# Design review: an antibody Fv against a DUF1292 domain-containing protein

Target, a DUF1292 domain-containing protein from the Terrabacteria group: MSRISIKNMDGTMEEVDLVNAFKINELNKRFVILSKGESAGEGMSKIYVSEFIENEPGVYSLVGIKDDQIWQRVKEAMKQIVES

Starting binder, an antibody Fv with heavy chain (HC) and light chain (LC): VH: EVQLQQPGPVLVKPGASVRMSCKASGYTFTDSIVNWVKQSHGKSLEWIGIIWDYLDKAKYNQKFKGKATLTVDTSSSTAYMELNSLTSEDSAVYYCTRLFYNFFSPDSWHYWGQGTSVTVSS VL: DVVLTQTPLSLPVNIGDQASISCKSTKSLLKGNSNSYLDWYLQKPGQSPQLLIYLASKRASGVPDRFSGSGSGTDFTLKISRVEAEDLGVYYCFQSVSGSTFGSGTKLEIK

Here is the predicted structure of the unmutated complex.
């Protein structure tokens, strides 16, 4: 599992684990699944998901998912990744 | 700001069933991981179970298998717990707590409902 | 099943005292990523529980720095450096590794 650097909204840098990255071609958008080592209960790891832009190699800016239809497509992709 | 809304107090007869809701509001996405917790009057907290909405899968404390059933309606941002075959030992406050996985959502067990008081009485 | 044992069950204090609460687990809560999956909650009178500490030692957002968590594996401690009136209530430890369980609770109350 790779570690990547994320720039928080307050300008600070945070290293997180990269769980997966994927593109949804119909949306022409790229997404990351991240982990901070937290629990989601019962041995499952807490994950975070966001659209992303790579500013420099290994440095990412996250873009919030604001559209509910995009979110539903992302959730479908997450389920396939987690179940595989 | 996320709010978890649970119904107010209910009075039910022994042997009946009750279904209670946990509705998230103040948020634009309908996603969560939901835990349910029982607290009998003056007693400790007891974990009932968890449901992961994106897996449509639940896991239960062994004590509550066959007693509790957890479901989620993602279209309405509402989780449900049904308790069957009620006895006086089921009288308690029942909390839902939700964990969101959008990066811009709060994490962990941050959001708790105010609880639903269930009283089982003849 | 993982059992969490809290001591003491009741902790009378004066405002301004230090307070220390222990939580012991029958199984290690330490995972391969070096994290211990032990949380602390406070339930103030008439309120829902609120998260104070997660991953044994990390303060939740908005929690004052007078609260600190320590420990790893099976033995954990919550400390309050200077008790204030708003700190009164019941403290619970919680594990989410297997079969999620709460401790029995520690009631922090005025002498």
């Amino acid at each position: 599992m790779s570690r990547i650097s994320i720039k928080n909204m307050d300008g600070t840098m945070e290293e997180v684990d990269l769980v997966n990255a994927f593109k949804i071609n119909e949306l022409n958008k790229r997404f990351v699944i991240l982990s901070k080592g937290e629990s989601a209960g019962e041995g499952m790891s807490k994950i975070y998901v966001s659209e992303f832009i790579e500013n420099e190699p290994g440095v990412y800016s996250l873009v919030g998912i604001k559209d509910d239809q995009i979110w539903q497509r992302v959730k479908e992709a997450m389920k396939q990744i987690v179940e595989s | 700001e996320v709010q978890l809304q649970q119904p107010g107090p209910v009075l039910v007869k022994p042997g009946a069933s009750v279904r209670m809701s946990c509705k998230a509001s103040g948020y634009t996405f309908t996603d969560s991981i939901v835990n349910w917790v029982k607290q009998s009057h003056g007693k400790s907290l007891e974990w009932i179970g968890i449901i992961w909405d994106y897996l449509d899968k639940a896991k239960y404390n062994q004590k509550f298998k066959g007693k509790a059933t957890l479901t989620v309606d993602t279209s309405s941002s509402t989780a449900y717990m049904e308790l069957n075959s009620l006895t006086s030992e089921d009288s308690a406050v029942y909390y839902c707590t939700r964990l969101f996985y959008n990066f811009f959502s709060p994490d962990s067990w941050h959001y708790w409902g105010q609880g639903t008081s269930v009283t089982v009485s003849s | 099943d993982v059992v969490l044992t809290q001591t003491p069950l009741s902790l009378p204090v004066n405002i301004g005292d230090q307070a220390s609460i222990s939580c012991k687990s029958t199984k290690s809560l330490l995972k391969g990523n070096s994290n211990s999956y032990l949380d602390w909650y406070l339930q103030k009178p008439g309120q829902s529980p609120q998260l104070l500490i997660y991953l044994a030692s990390k303060r939740a957002s908005g929690v004052p720095d007078r609260f600190s968590g320590s420990g790893s594996g099976t033995d954990f401690t919550l400390k309050i450096s200077r008790v204030e009136a708003e700190d009164l209530g019941v403290y619970y430890c919680f594990q989410s590794v297997s079969g999620s369980t709460f401790g029995s609770g520690t009631k922090l109350e005025i002498k």

Structures and binding outcomes in this document are all computed; none is measured. Numbering runs sequentially along each chain and follows no antibody scheme.

## The site

The modelled site mixes a greasy patch with charged residues. In CDR-H3, HC F103 sits among the target's I6, L34, K36, Y48 and L62, while HC F104 covers V63 and G64, HC Y101 meets I47 and HC L99 lies against K46. CDR-H1 and CDR-H2 reach the helices: HC F29 lies on the target's I65, K66 and D68, HC D31 touches W71, HC D53 forms a salt bridge with K75, and HC L55 meets V82. The target's E42 is a shared anchor, touched by HC W47, W52 and K59 and hydrogen-bonded by LC S96 and S100. LC Y37 uses its side chain to hydrogen-bond the backbone of the target's G37. The starting binder is the first "current lead"; each mutant is compared with the lead of its moment.

## HC Y54W, HC L99Y, HC Y101F

Once HC Y54W, L99Y and Y101F are introduced, the interaction between this binder and the target is expected to weaken. In the lead, Y54 only grazes the target's K79, L99 lies against K46 and Y101 against I47. The mutant's own contacts cannot be modelled reliably. The bulkier ring at 99 may fit poorly beside K46, but the three mutations are not separated. The lead is unchanged.

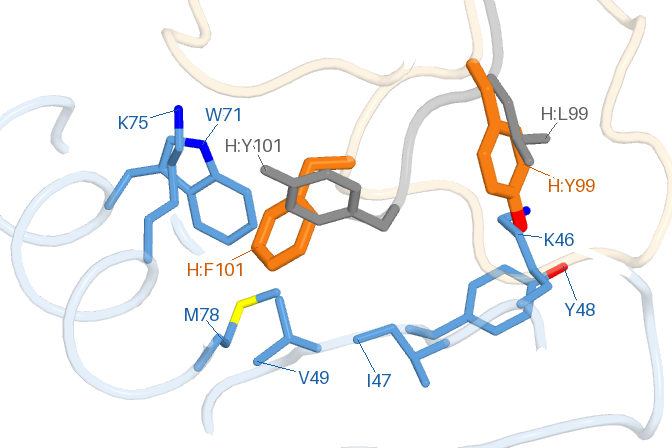
HC Y101F and L99Y near the target's K46, I47 and W71, with old side chains gray, new ones orange and target residues blue. Each close-up shows one of several predicted models, with close polar atoms joined by dashes; only those that persist from model to model count as bonds in the text.

## HC N102G, HC F103L

HC N102G with F103L, compared with the current lead, is predicted to reduce affinity for the target. N102 makes only slight contact with the target's Y48, whereas F103 fills the greasy patch around I6, L34 and L62. No dependable new contacts emerge for either replacement. Leucine is smaller than phenylalanine and has no aromatic ring, so it probably fills that patch less well. Neither mutation is kept.

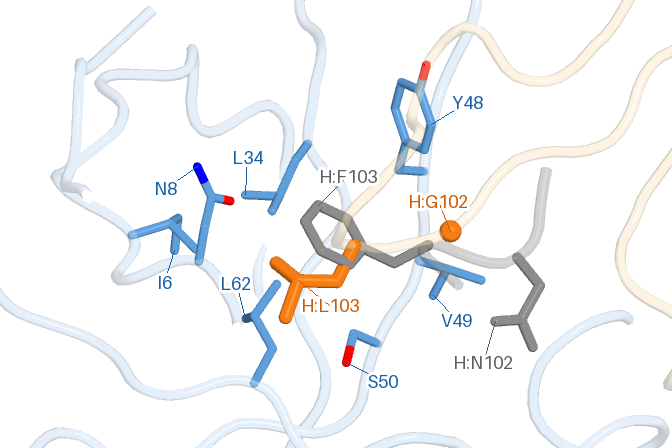
HC F103L and N102G beside the target's I6, L34, Y48 and L62.

## HC I50T, LC N35F

With HC I50T and LC N35F, this binder is predicted to grip the target worse. In the lead, HC I50 lightly touches the target's A40 and E42, and LC N35 has no lasting contact at all. The placement of both new side chains remains uncertain, and these sparse contacts don't explain the loss. The lead stands.

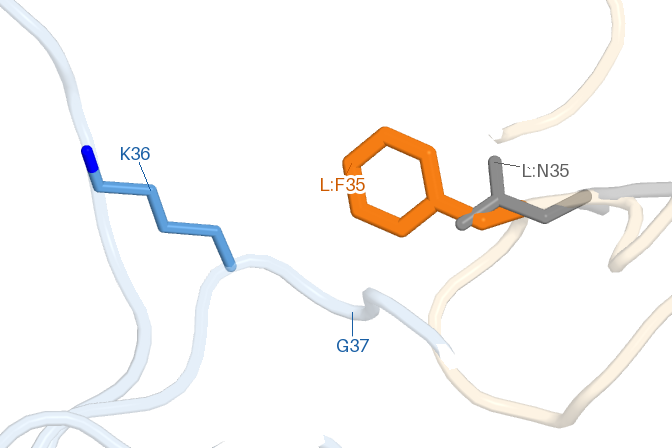
LC N35F near the target's K36 and G37.

## HC F103E, LC Y54A

If HC F103E and LC Y54A are made, the binder is predicted to bind the target worse. HC F103 again gives up its place among the target's I6, L34, K36, Y48 and L62; LC Y54 is a framework residue with no steady contact to lose. The model gives no trustworthy new position for either. A charged glutamate is likely a poor match for this largely greasy patch, even with K36 nearby. The lead carries on without these mutations.

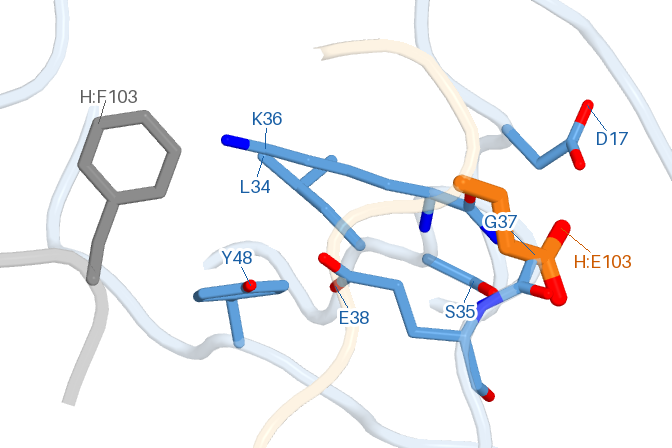
HC F103E near the target's L34, K36 and Y48.

## HC Y54V, LC Y37W, LC L55F

Once HC Y54V, LC Y37W and LC L55F are introduced, the interaction between this binder and the target is predicted to weaken. LC Y37 is the busiest of the three, with its side chain hydrogen-bonded to the backbone of the target's G37 and resting on S39. HC Y54 merely skims K79, and LC L55 has no steady contact. The new contacts are unresolved. Tryptophan lacks tyrosine's hydroxyl, so the bond to G37 is plausibly lost. All three mutations are dropped.

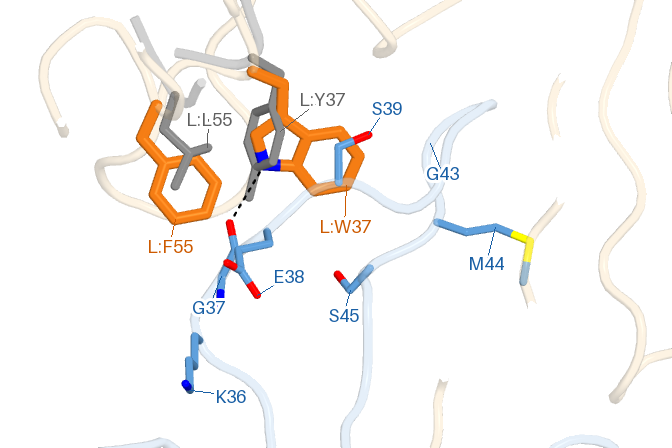
LC Y37W and L55F near the target's G37, E38 and S39.

## HC D53N, HC D107N, LC S100G

HC D53N, HC D107N and LC S100G together, compared with the current lead, are predicted to reduce affinity for the target. HC D53 holds the target's K75 in a salt bridge, and LC S100 hydrogen-bonds E42 through both backbone and side chain; HC D107 has no steady contact. The mutant's interface is not modelled with confidence. Asparagine carries no charge, so it cannot keep the salt bridge, though glycine's missing hydroxyl could matter too. The lead is retained.

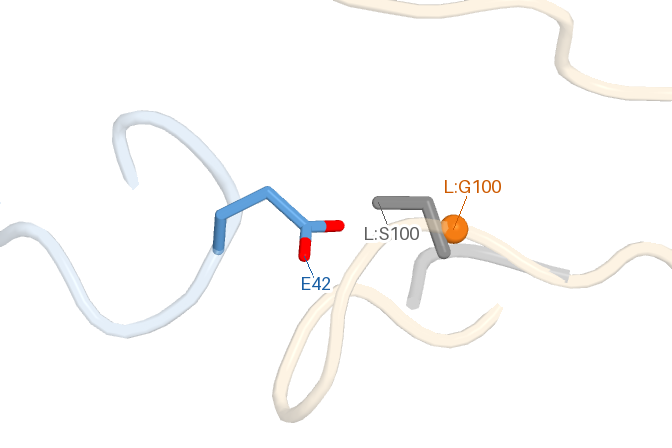
LC S100G at the target's E42.

## HC F103L, LC S100T

With HC F103L and LC S100T, this binder is expected to grip the target worse. F103L returns with a different partner. HC F103 covers the target's greasy patch and LC S100 bonds to E42, and where their replacements settle is unclear. Threonine keeps the hydroxyl, so the smaller leucine is a plausible source of the loss, though not an isolated one. The lead does not move.

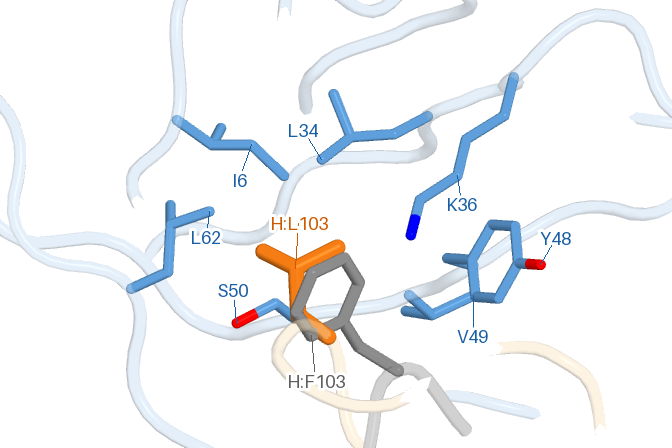
HC F103L near the target's I6, L34, Y48 and L62.

## HC T28R, HC Y54L, HC Y101D

If HC T28R, Y54L and Y101D are made, the binder is predicted to bind the target worse. T28 brushes the target's D68, Y54 brushes K79, and Y101 lies on I47. None of the new side chains can be placed with assurance. Aspartate puts a charge where an aromatic ring met greasy I47, which may be costly. The lead keeps its original residues.

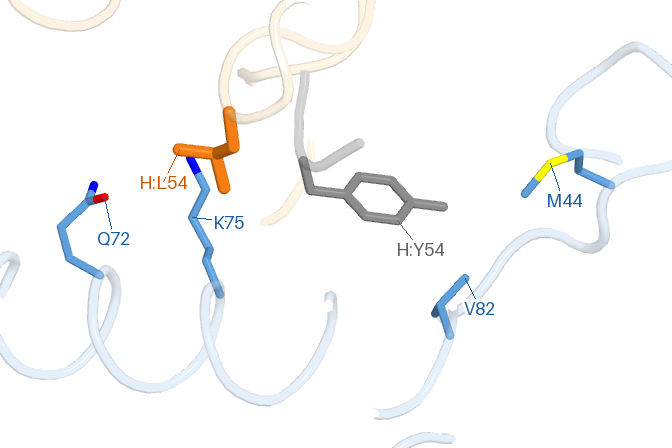
HC Y54L near the target's M44, Q72, K75 and V82.

## HC D53N, LC G99I

Once HC D53N and LC G99I are introduced, the interaction between this binder and the target is predicted to weaken. HC D53 loses the charge that pairs with the target's K75, the likeliest reason here. LC G99 has only a faint contact with E42, but isoleucine is much bulkier, so its share is unknown. The resulting contacts are not reliably modelled. The lead holds.

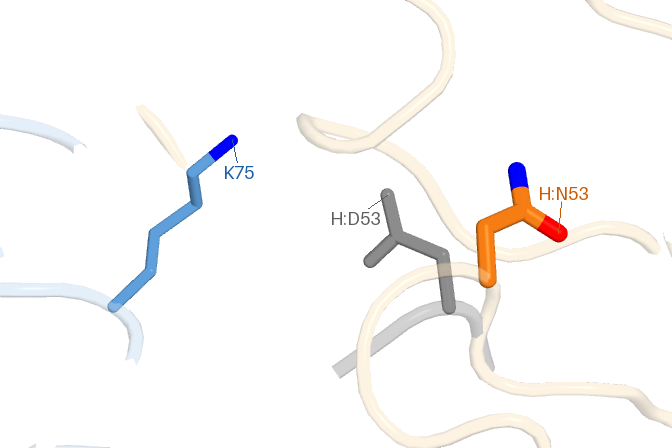
HC D53N facing the target's K75.

## HC F104Y, LC S96V

HC F104Y with LC S96V, compared with the current lead, is predicted to reduce affinity for the target. HC F104 rests on the target's V63 and G64, and LC S96 pairs backbone to backbone with E42. The mutant pose is too uncertain to show what replaces these contacts. Tyrosine's added hydroxyl may sit poorly near greasy V63, but LC S96V could contribute. Both mutations are set aside.

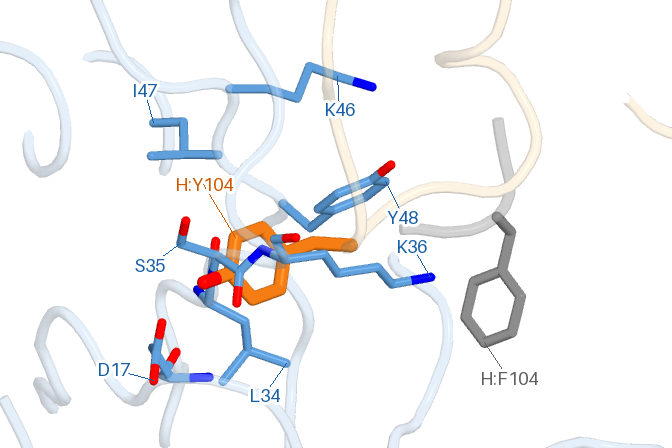
HC F104Y near the target's L34, K46, I47 and Y48.

## HC I50L, HC L99Y, HC F103Y

With HC I50L, L99Y and F103Y, this binder is predicted to grip the target worse. I50 lightly touches the target's A40 and E42, L99 lies against K46, and F103 occupies the patch of I6, L34 and L62. The new arrangement is unresolved. Tyrosine keeps the ring at 103 but adds a polar group, which may be unwelcome among greasy neighbors. The same lead goes forward.

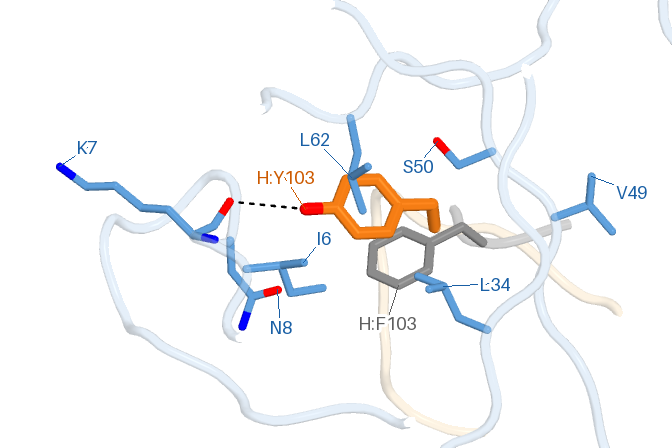
HC F103Y near the target's I6, L34, V49 and L62.

## HC Y101L, HC F103N

If HC Y101L and F103N are made, the binder is expected to bind the target worse. Y101 gives up its ring against the target's I47, and F103 its broad contact with I6, L34, K36, Y48 and L62. No firm contacts can be assigned to the replacements. Asparagine is small and polar, a likely mismatch for the greasy patch. The starting binder is still the lead.

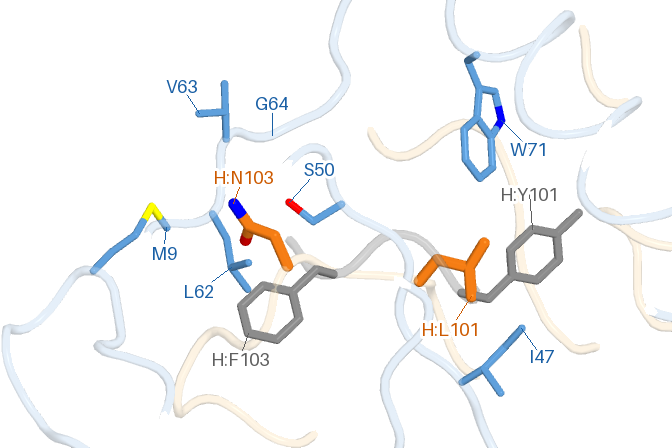
HC F103N and Y101L near the target's I47, L62, V63 and W71.

## HC D31N, LC K31F, LC N33R

Once HC D31N, LC K31F and LC N33R are introduced, the interaction between this binder and the target is predicted to strengthen greatly. HC D31 touches W71; its replacement, N31, uses its side chain to hydrogen-bond the target's K75 and the backbone of I47. LC K31 has no steady contact, but F31 lies over E38 and S39. LC N33 scarcely meets G37, while R33 sits near R3, a like charge that should not help by itself. The added polar and aromatic contacts probably matter, without showing which mutation leads. All three enter the new lead.

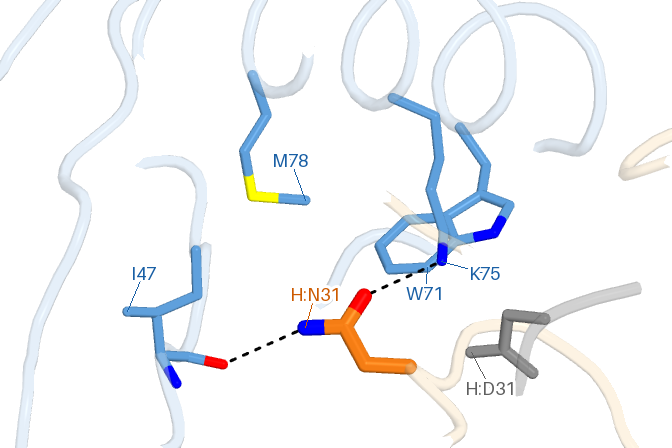
HC D31N near the target's I47, W71, K75 and M78.

## HC F29Y, HC S108D

HC F29Y with S108D, compared with the current lead, is predicted to enhance affinity for the target. F29 already covers the target's I65, K66, D67, D68 and W71. Y29 keeps most of that contact, though not I65, and its side chain hydrogen-bonds D68 and the backbone of K66 and D68. S108 only grazes K46, whereas D108 forms a salt bridge with it; HC I33 loses its own contact with K46. The new hydroxyl and the new charge are both plausible contributors. Both mutations join the lead.

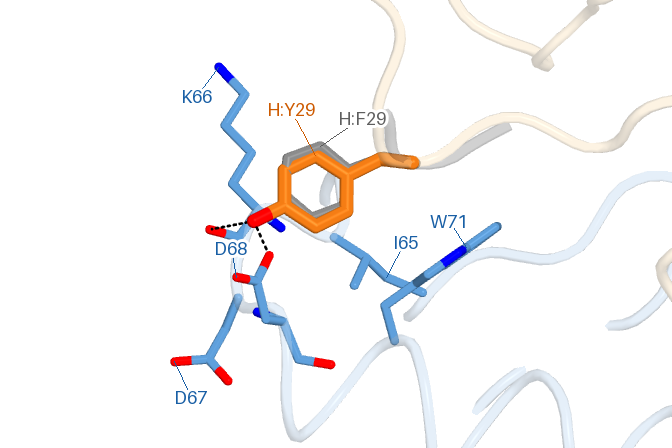
HC F29Y near the target's K66, D67, D68 and W71.

## HC I50Y, HC L55V, LC Y37N

With HC I50Y, HC L55V and LC Y37N, this binder is predicted to grip the target far worse. In the lead, HC I50 lies against the target's E42, HC L55 against V82, and LC Y37 rests on S39 while its side chain bonds that residue's backbone. The replacements have no well-defined contacts. Asparagine lacks tyrosine's ring and hydroxyl, a possible reason among three. The lead is untouched.

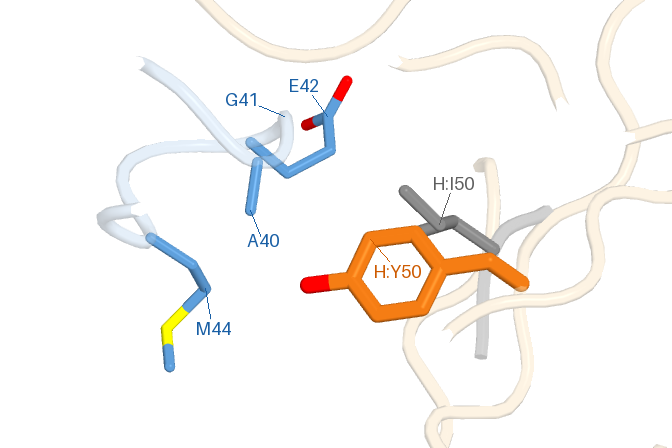
HC I50Y near the target's A40, G41, E42 and M44.

## HC Y29S, HC Y54D, LC R33Y

If HC Y29S, HC Y54D and LC R33Y are made, the binder is predicted to bind the target far worse. HC Y29 bonds to K66 and D68 and covers W71; HC Y54 now lies on I47 and M78; LC R33, though near R3, forms a salt bridge with D17. The model cannot settle their replacements. Serine's loss of the aromatic ring probably hurts, but the other two changes may as well. None is adopted.

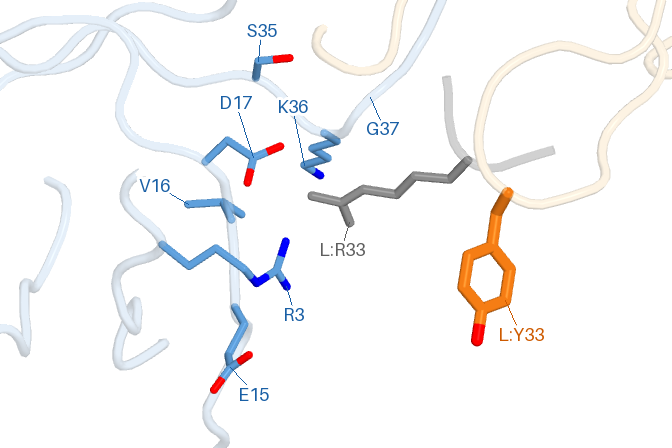
LC R33Y near the target's R3, D17 and G37.

## HC N102Y, LC F31N, LC V97S

Once HC N102Y, LC F31N and LC V97S are introduced, the interaction between this binder and the target is predicted to weaken greatly. LC F31 covers the target's E38, S39 and G43, while HC N102 scarcely reaches Y48 and LC V97 scarcely reaches E42 and G43. The mutant's contacts stay undefined. Asparagine has no aromatic ring to cover that loop, the likeliest of several possible reasons. The lead remains in place.

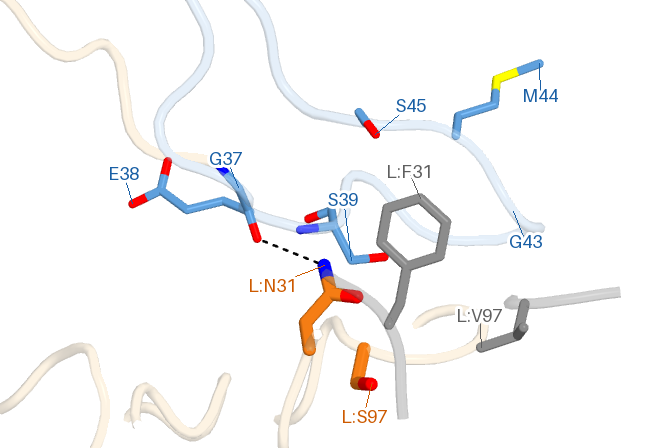
LC F31N and V97S near the target's E38, S39, G43 and M44.

## The final design

The overall best is the lead carrying HC F29Y, D31N and S108D with LC K31F and N33R. It is predicted to bind far better than the starting binder.

Final binder, HC and LC: VH: EVQLQQPGPVLVKPGASVRMSCKASGYTYTNSIVNWVKQSHGKSLEWIGIIWDYLDKAKYNQKFKGKATLTVDTSSSTAYMELNSLTSEDSAVYYCTRLFYNFFSPDDWHYWGQGTSVTVSS VL: DVVLTQTPLSLPVNIGDQASISCKSTKSLLFGRSNSYLDWYLQKPGQSPQLLIYLASKRASGVPDRFSGSGSGTDFTLKISRVEAEDLGVYYCFQSVSGSTFGSGTKLEIK

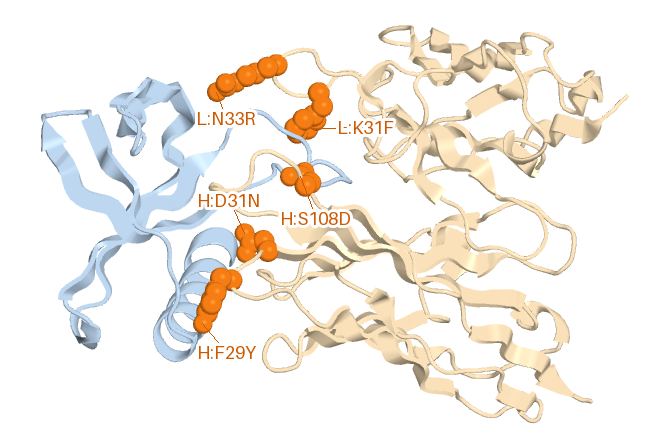
The whole final complex, with the target pale blue, the binder pale orange and the side chains that differ from the start shown as orange spheres.

## What this target wants from a binder

The predictions favor an aromatic, uncharged side chain at HC 103, set among the target's I6, L34, Y48 and L62. Leucine, tyrosine, asparagine and glutamate all fare worse there, though always alongside other mutations. Phenylalanine at HC 104 and tyrosine at HC 101 also look worth keeping, with the same doubt.

Toward the helices, they favor tyrosine at HC 29, which combines ring and hydroxyl, and an acid at HC 53 to pair with the target's K75. Both mutants with asparagine at 53 fare worse. Asparagine at HC 31 and aspartate at HC 108 belong to improved designs, but neither is tested alone.

On the light chain, they favor phenylalanine at 31 over the target's E38 and S39, tyrosine at 37, and serine at 100 beside E42. Arginine at 33 may gain from D17 despite R3 nearby. What to avoid is polar or charged replacements in the greasy patch, loss of the charge facing K75, and casual changes at HC 50 or 54, where every replacement tried sits in a weaker mutant for reasons the contacts leave unclear.